Side-chain swaps in a minibinder for 3-demethylubiquinone-9 3-methyltransferase

A tryptophan on a strand of the target, bacterial 3-demethylubiquinone-9 3-methyltransferase, marks one side of the binding site. Nearby lie methionine-rich helices and a charged loop. The binder has 87 residues in three helices. All structures and binding outcomes here are computed, not measured.

Target: MTIQKITPFLWYSTEAEEAAAFYAGIFPNSRVVRVTAVSGTGGTRMVEFELFGQPFIAMSHPRTETFNHAISLMINCGDQAELDRYWSALLEYGGSADGCGWVRDRYGVSWQIVPDELIPMMADRDEVKAARVAAAMMQMTKFDVAALKAAYAGTAG

Starting binder: SDDDDARDDALVRRFRRMARRMARLRARILRRARSDDDPDASRALAELADLHFAFPHRSALEGRHSRNLPRLRRRLAEVILDVAAEQ

Each mutant is compared with the parent sequence, the best design so far. Swaps are always in the binder, and the residues they touch are the target's.

1. Problem: Binder F15, in helix 1, rests on target M138. Does F15->M push predicted affinity up or down? Solution: Neither, it seems, so the parent stays. Methionine only grazes M138, while binder R26 lets go of R125 and binder I80 of M138. The ring's contact appears dispensable.

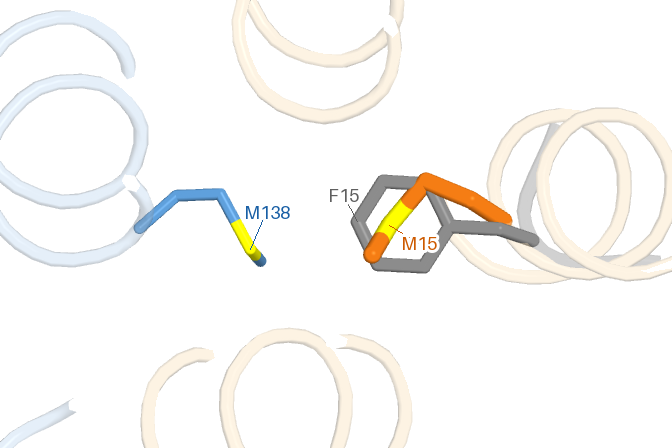
F15->M beside target M138, with the old side chain gray, the new one orange and target residues blue. Only one of the repeated predictions is pictured each time, with dashes for its possible hydrogen bonds; the text follows the consensus of the predictions, so the two can differ.

2. Problem: Binder loop residues D36 and R64 respectively brush R125 and lie near the like-charged R104. I80, in helix 3, packs against A131, A134, A135 and M138. Is D36->E + R64->Y + I80->W predicted to bind more strongly than the parent? Solution: No, far more weakly, with no reliable placement on the target. Tryptophan may be too bulky against the alanine-lined helix, but the three swaps cannot be separated.

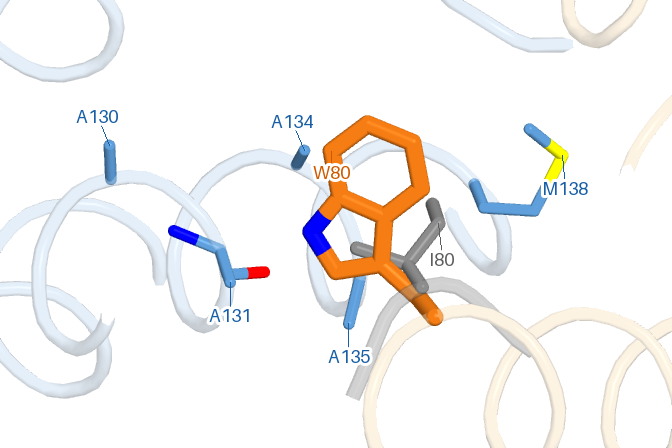
I80->W, overlaid on the parent's pose, with target A131, A134, A135 and M138.

3. Problem: In helix 2, binder D50 touches I119, and A60 skims C100 and M138. R73, in helix 3, hydrogen-bonds to T141 and the D98 backbone. Is predicted binding gained or reduced with D50->W + A60->W + R73->V? Solution: Greatly reduced, and no convincing complex emerges. Valine's side chain cannot hydrogen-bond, and the tryptophans may crowd the interface; either could contribute.

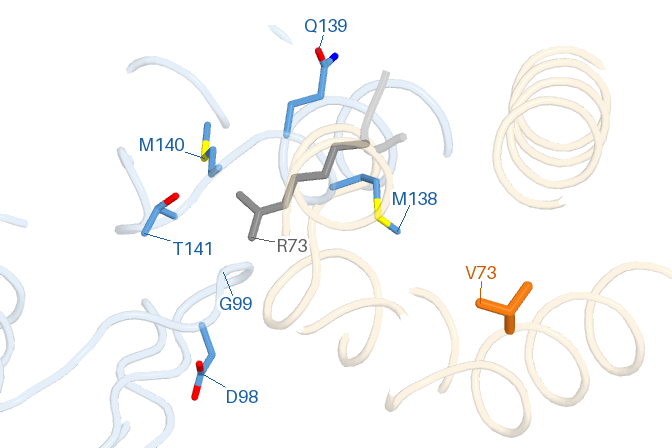
R73->V, overlaid on the parent's pose, with target D98, Q139 and T141.

4. Problem: Binder R26, in helix 1, hydrogen-bonds to the backbone of D124 and R125 and leans on R125 and E127. Which way do you expect R26->H to move affinity? Solution: Sharply down, in the prediction. Histidine keeps only the E127 contact. Binder R73 also loses its bond to D98, and binder A84 leaves E127. Histidine probably lacks the reach and positive charge that suit arginine to this loop's backbone oxygens and acidic side chains.

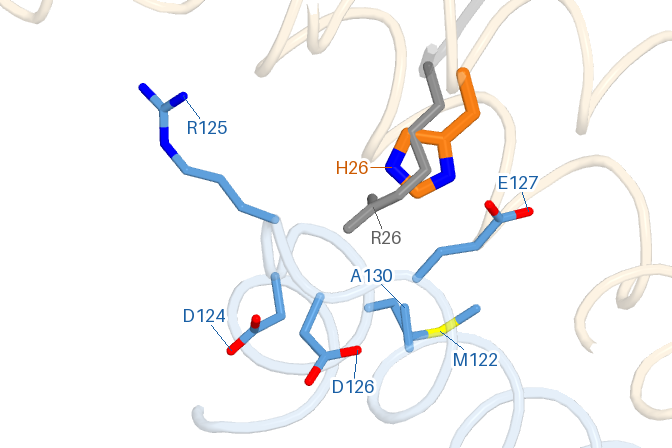
R26->H near target D124, R125 and E127.

5. Problem: Binder A46, in helix 2, lies just within reach of I119 and A123. Is the A46->E mutant a stronger predicted binder? Solution: No, about equivalent, and the parent stays. Glutamate settles against A123. That it can bring a charge here without evident cost suggests a position at the interface's rim.

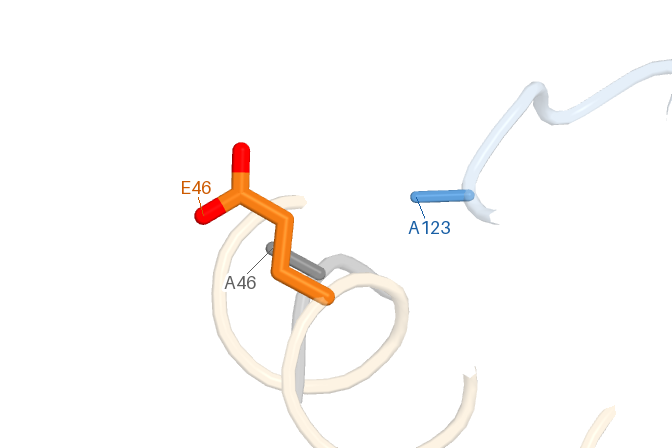
A46->E next to target A123.

6. Problem: Binder H57, in helix 2, packs against C100 and W102 and hydrogen-bonds to W102. Is computed binding gained or reduced with H57->Q? Solution: Neither; it is essentially unchanged, and the swap is not kept. Glutamine retains that packing but hydrogen-bonds to Q112 and the C100 backbone instead. Binder F53 exchanges F143 for M74. In this parent, the two polar arrangements seem about equally good.

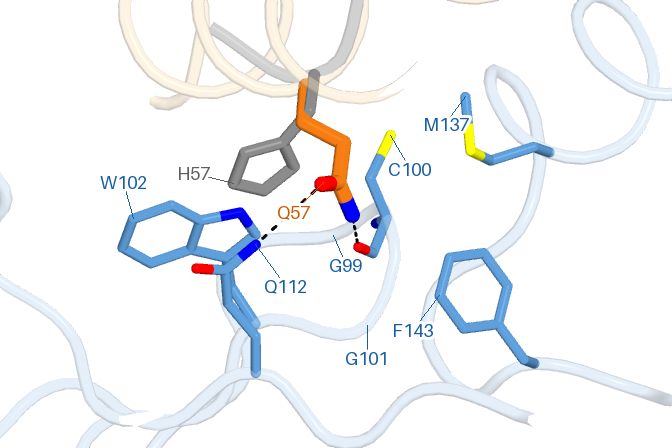
H57->Q among target C100, W102 and Q112.

7. Problem: Binder L81, in helix 3, lies against A131, R132 and A135. In your opinion, does L81->F raise or lower predicted affinity? Solution: It lowers it. The ring keeps R132 and A135 but loses A131. Elsewhere, binder R26 stops packing on R125, and binder H57 and R73 lose their bonds to W102 and D98. A rigid ring may fit this helix less well than leucine and unsettle distant contacts.

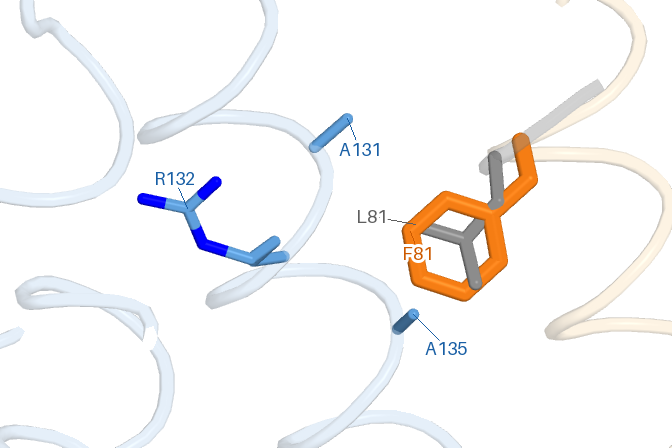
L81->F facing target A131, R132 and A135.

8. Problem: Binder F53, in helix 2, sits among V114, L118, I119, M122, M137 and F143. H57 meets C100 and W102, and L81 meets A131, R132 and A135. Should F53->M + H57->F + L81->R outperform the parent? Solution: No, it is predicted to be much weaker, and its position on the target is uncertain. Phenylalanine removes side-chain hydrogen bonding at 57, and arginine brings positive charge near R132. Both are plausible costs, but neither is isolated.

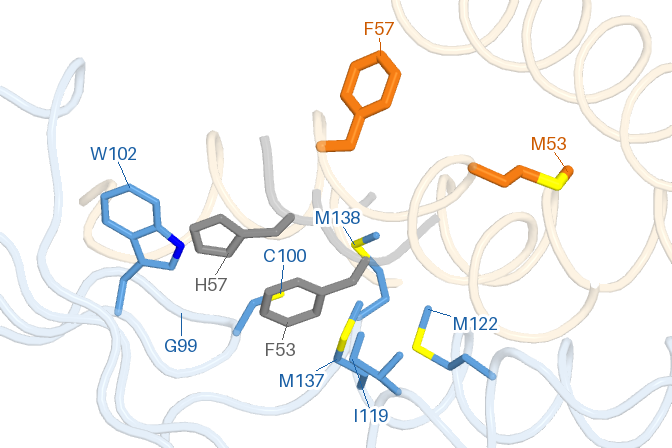
F53->M + H57->F, overlaid on the parent's pose, with target C100, W102, I119, M122 and M137.

9. Problem: Binder R26 holds the D124 and R125 backbone and touches E127. Is predicted binding gained or reduced with R26->L? Solution: Heavily reduced, leaving no trustworthy pose. Leucine offers neither charge nor a side-chain hydrogen-bond donor. Together with the histidine result, this suggests the loop needs arginine's long, charged reach.

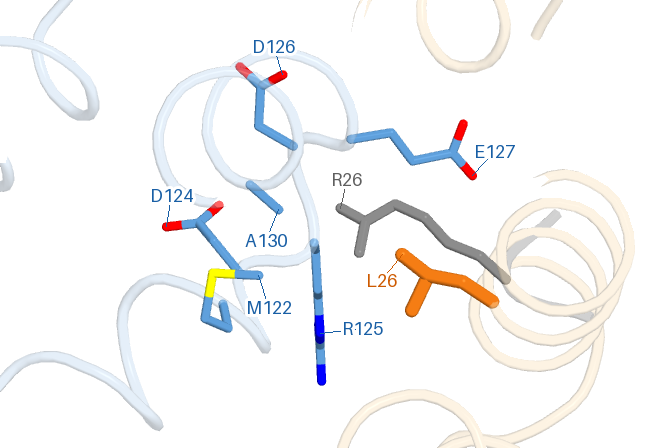
R26->L near target D124, R125 and E127.

10. Problem: Binder F53 occupies the hydrophobic pocket of V114, L118, I119, M122, M137 and F143. Does F53->L send modelled affinity up or down? Solution: Apparently neither, and F53 stays. Leucine keeps V114, L118 and F143, while binder A49 picks up I119 and binder H57 shifts its hydrogen bond from W102 to H69. The pocket seems not to require an aromatic ring, perhaps because neighbors adjust.

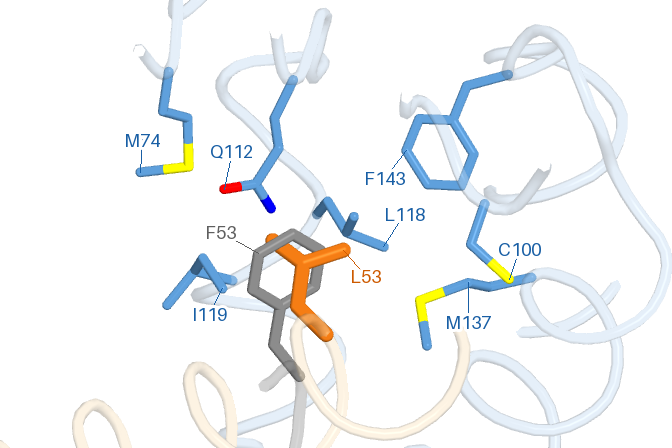
F53->L with target L118, I119, M137 and F143.

11. Problem: In helix 2, binder A46 grazes I119 and A123, and P56 rests on M137 and M138. A84, in helix 3, touches E127. Is A46->V + P56->I + A84->H a stronger predicted binder? Solution: Yes, and it becomes the parent. Valine still only grazes its partners, isoleucine adds A134, and histidine hydrogen-bonds to E127 and reaches A131. Binder H57 gains Q112 and M137, and binder A60 gains C100, though a few packing contacts lapse elsewhere. Replacing proline may steady helix 2 while covering more hydrophobic surface, but no swap can claim the gain alone.

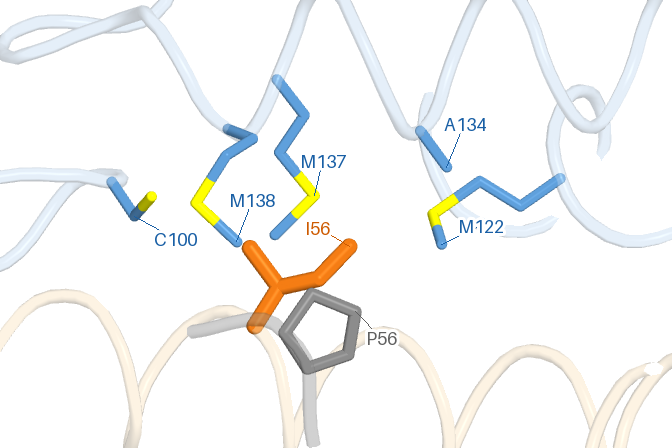
P56->I against target A134, M137 and M138.

12. Problem: Binder F53 fills its pocket, now touching M74 too. R73 meets Q139 and hydrogen-bonds to T141, while A77, in helix 3, nestles against A135, M138 and Q139. Is computed binding gained or reduced with F53->I + R73->Q + A77->Y? Solution: Much reduced, with no dependable docking. Tyrosine may overfill alanine's space, glutamine may fall short of T141, or isoleucine may fit the pocket poorly.

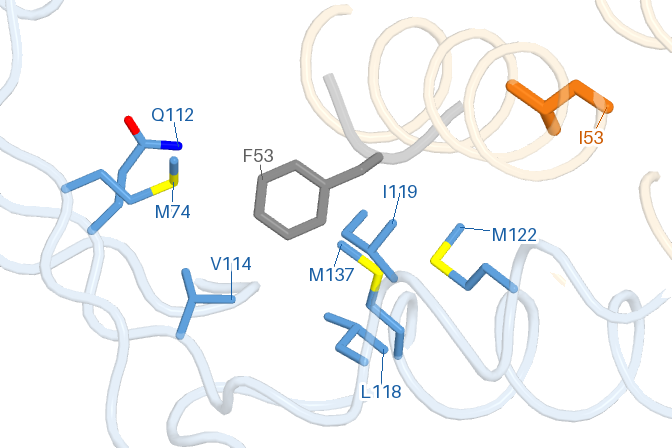
F53->I, overlaid on the parent's pose, with target M74, V114, L118, I119, M122 and M137.

13. Problem: Binder H57 now packs against C100, W102, M137 and F143, and hydrogen-bonds to W102, Q112 and the C100 backbone. Which way does H57->Q push predicted affinity in this parent? Solution: Far up, and the mutant becomes the parent. Glutamine packs against W102 and Q112, bonds to Q112 and the C100 backbone, and keeps a bond from its own backbone to W102. Binder R58 gains a bond to the H69 backbone. Since this swap was neutral earlier, its value evidently depends on context. Neighboring I56 may position the flexible amide better, though the contacts do not establish this.

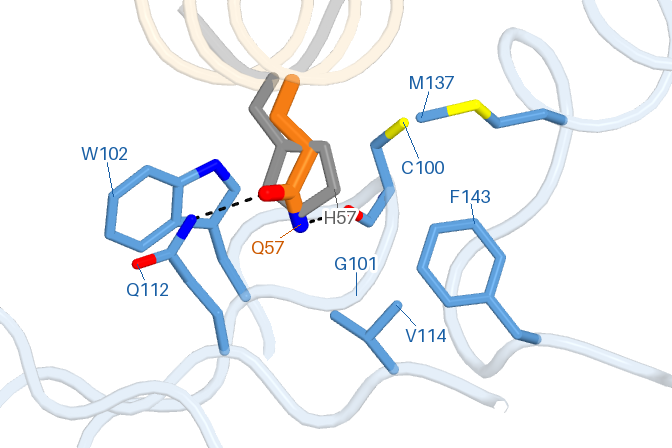
H57->Q among target C100, W102, Q112, M137 and F143.

14. Problem: Binder F53 sits in the hydrophobic pocket, R58 in helix 2 bonds to the H69 backbone, and R73 meets Q139 and T141. Is F53->E + R58->S + R73->F expected to bind more strongly? Solution: No, far more weakly, and no credible pose is found. Burying glutamate's charge among nonpolar residues is probably costly, although the loss of both arginines could matter too.

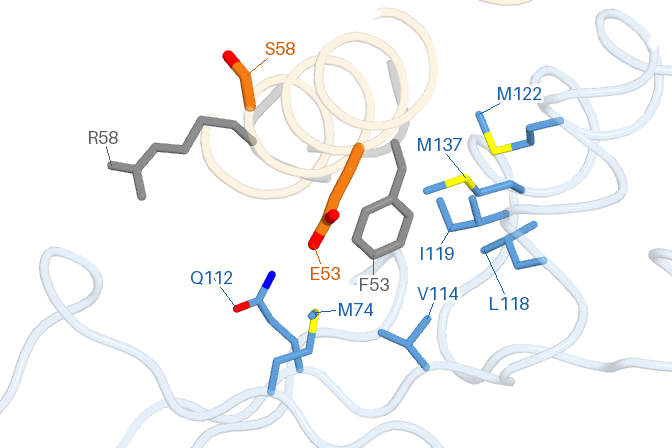
F53->E + R58->S, overlaid on the parent's pose, with target M74, V114, L118, I119, M122 and M137.

15. Problem: Binder V46 lightly touches I119 and A123. Is predicted binding gained or reduced with V46->A? Solution: Neither; it is about unchanged, and valine stays. Alanine brushes only A123, which binder L45 stops packing against. This reversal suggests that the gain in mutant 11 came mainly from I56, H84 or both.

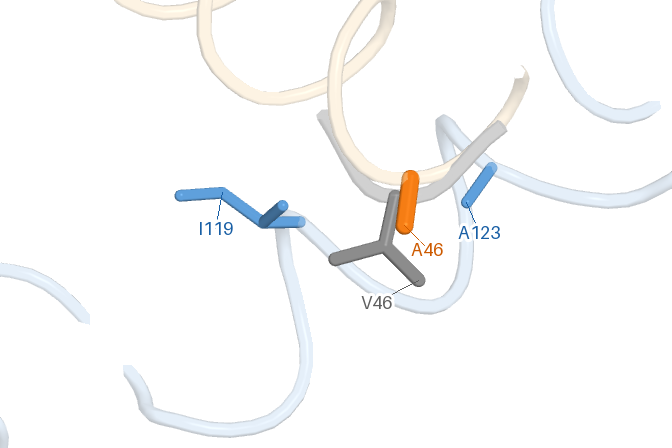
V46->A beside target I119 and A123.

16. Problem: Binder L61, in helix 2, packs against H69, D98 and W102. A77 meets A135, M138 and Q139, and L81 meets A131 and A135. Do you expect L61->I + A77->L + L81->F to move affinity up or down? Solution: Steeply down, by prediction. Positions 61 and 77 keep their partners, and binder R26 and D50 even gain packing on R125 and I119. F81 again misses A131, echoing mutant 7, but the contacts do not explain so large a drop.

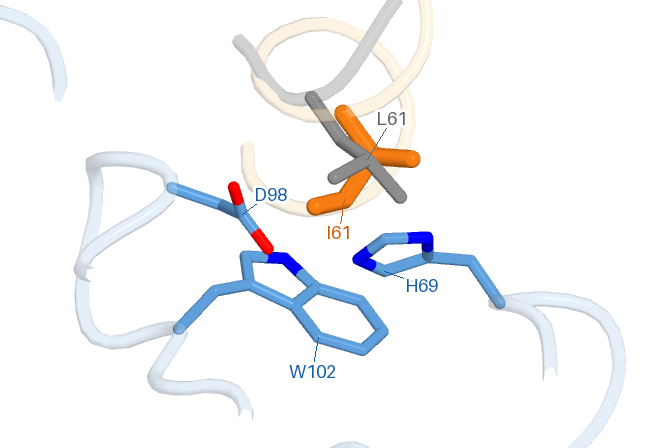
L61->I with target H69, D98 and W102.

17. Problem: Binder V46 makes only glancing contact with I119 and A123. Is the V46->I mutant a stronger predicted binder? Solution: No, roughly equivalent, so the parent stays. Isoleucine packs against both residues, yet extra contact at this apparent rim position seems worth little.

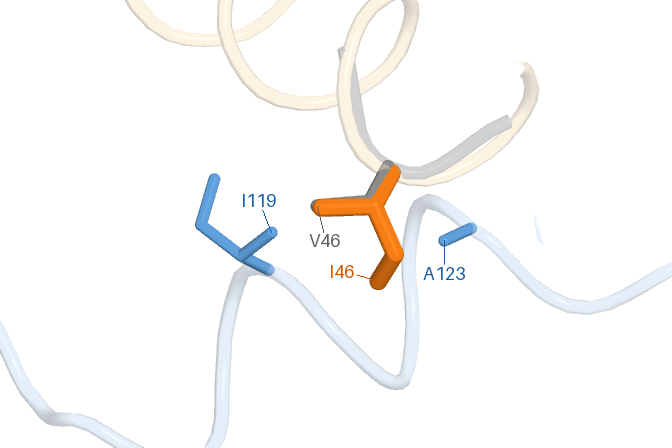
V46->I beside target I119 and A123.

The best design is mutant 13, carrying A46->V + P56->I + H57->Q + A84->H. It has a confidently modelled interface and is predicted to bind far better than the start.

Final binder: SDDDDARDDALVRRFRRMARRMARLRARILRRARSDDDPDASRALVELADLHFAFIQRSALEGRHSRNLPRLRRRLAEVILDVHAEQ

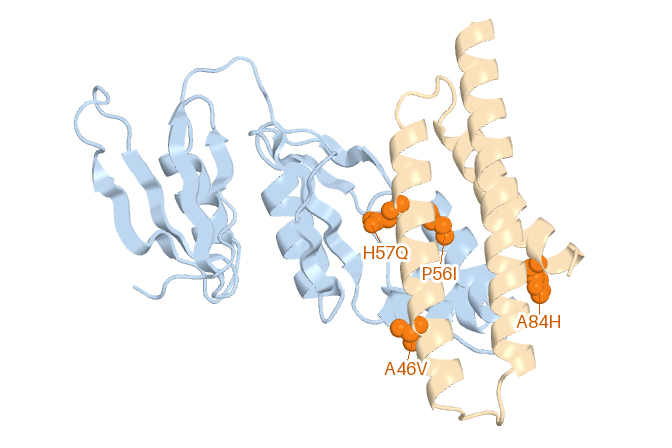
The final complex, with the target pale blue, the binder pale orange and side chains that differ from the start as orange spheres.

For this target, the predictions favor a hydrophobic center flanked by well-placed polar groups. Binder position 53 suits phenylalanine, or leucine in the starting background, in the pocket around target V114 and L118. Isoleucine at 56 covers target A134, M137 and M138, and histidine at 84 meets target E127; the two are supported only jointly. Alongside them, glutamine at 57 is favored for hydrogen bonding to target C100 and Q112. Arginine at 26, holding the target's D124 and R125 backbone, has the clearest case for being kept. Position 46 is permissive, and 15 accepts methionine.

The predictions disfavor histidine or leucine at 26 and phenylalanine at 81. Evidence from combined swaps also argues, less firmly, against charge at 53, losing arginine at 73, and extra bulk at 77 or 80, where the binder lies against the target's alanine-rich helix.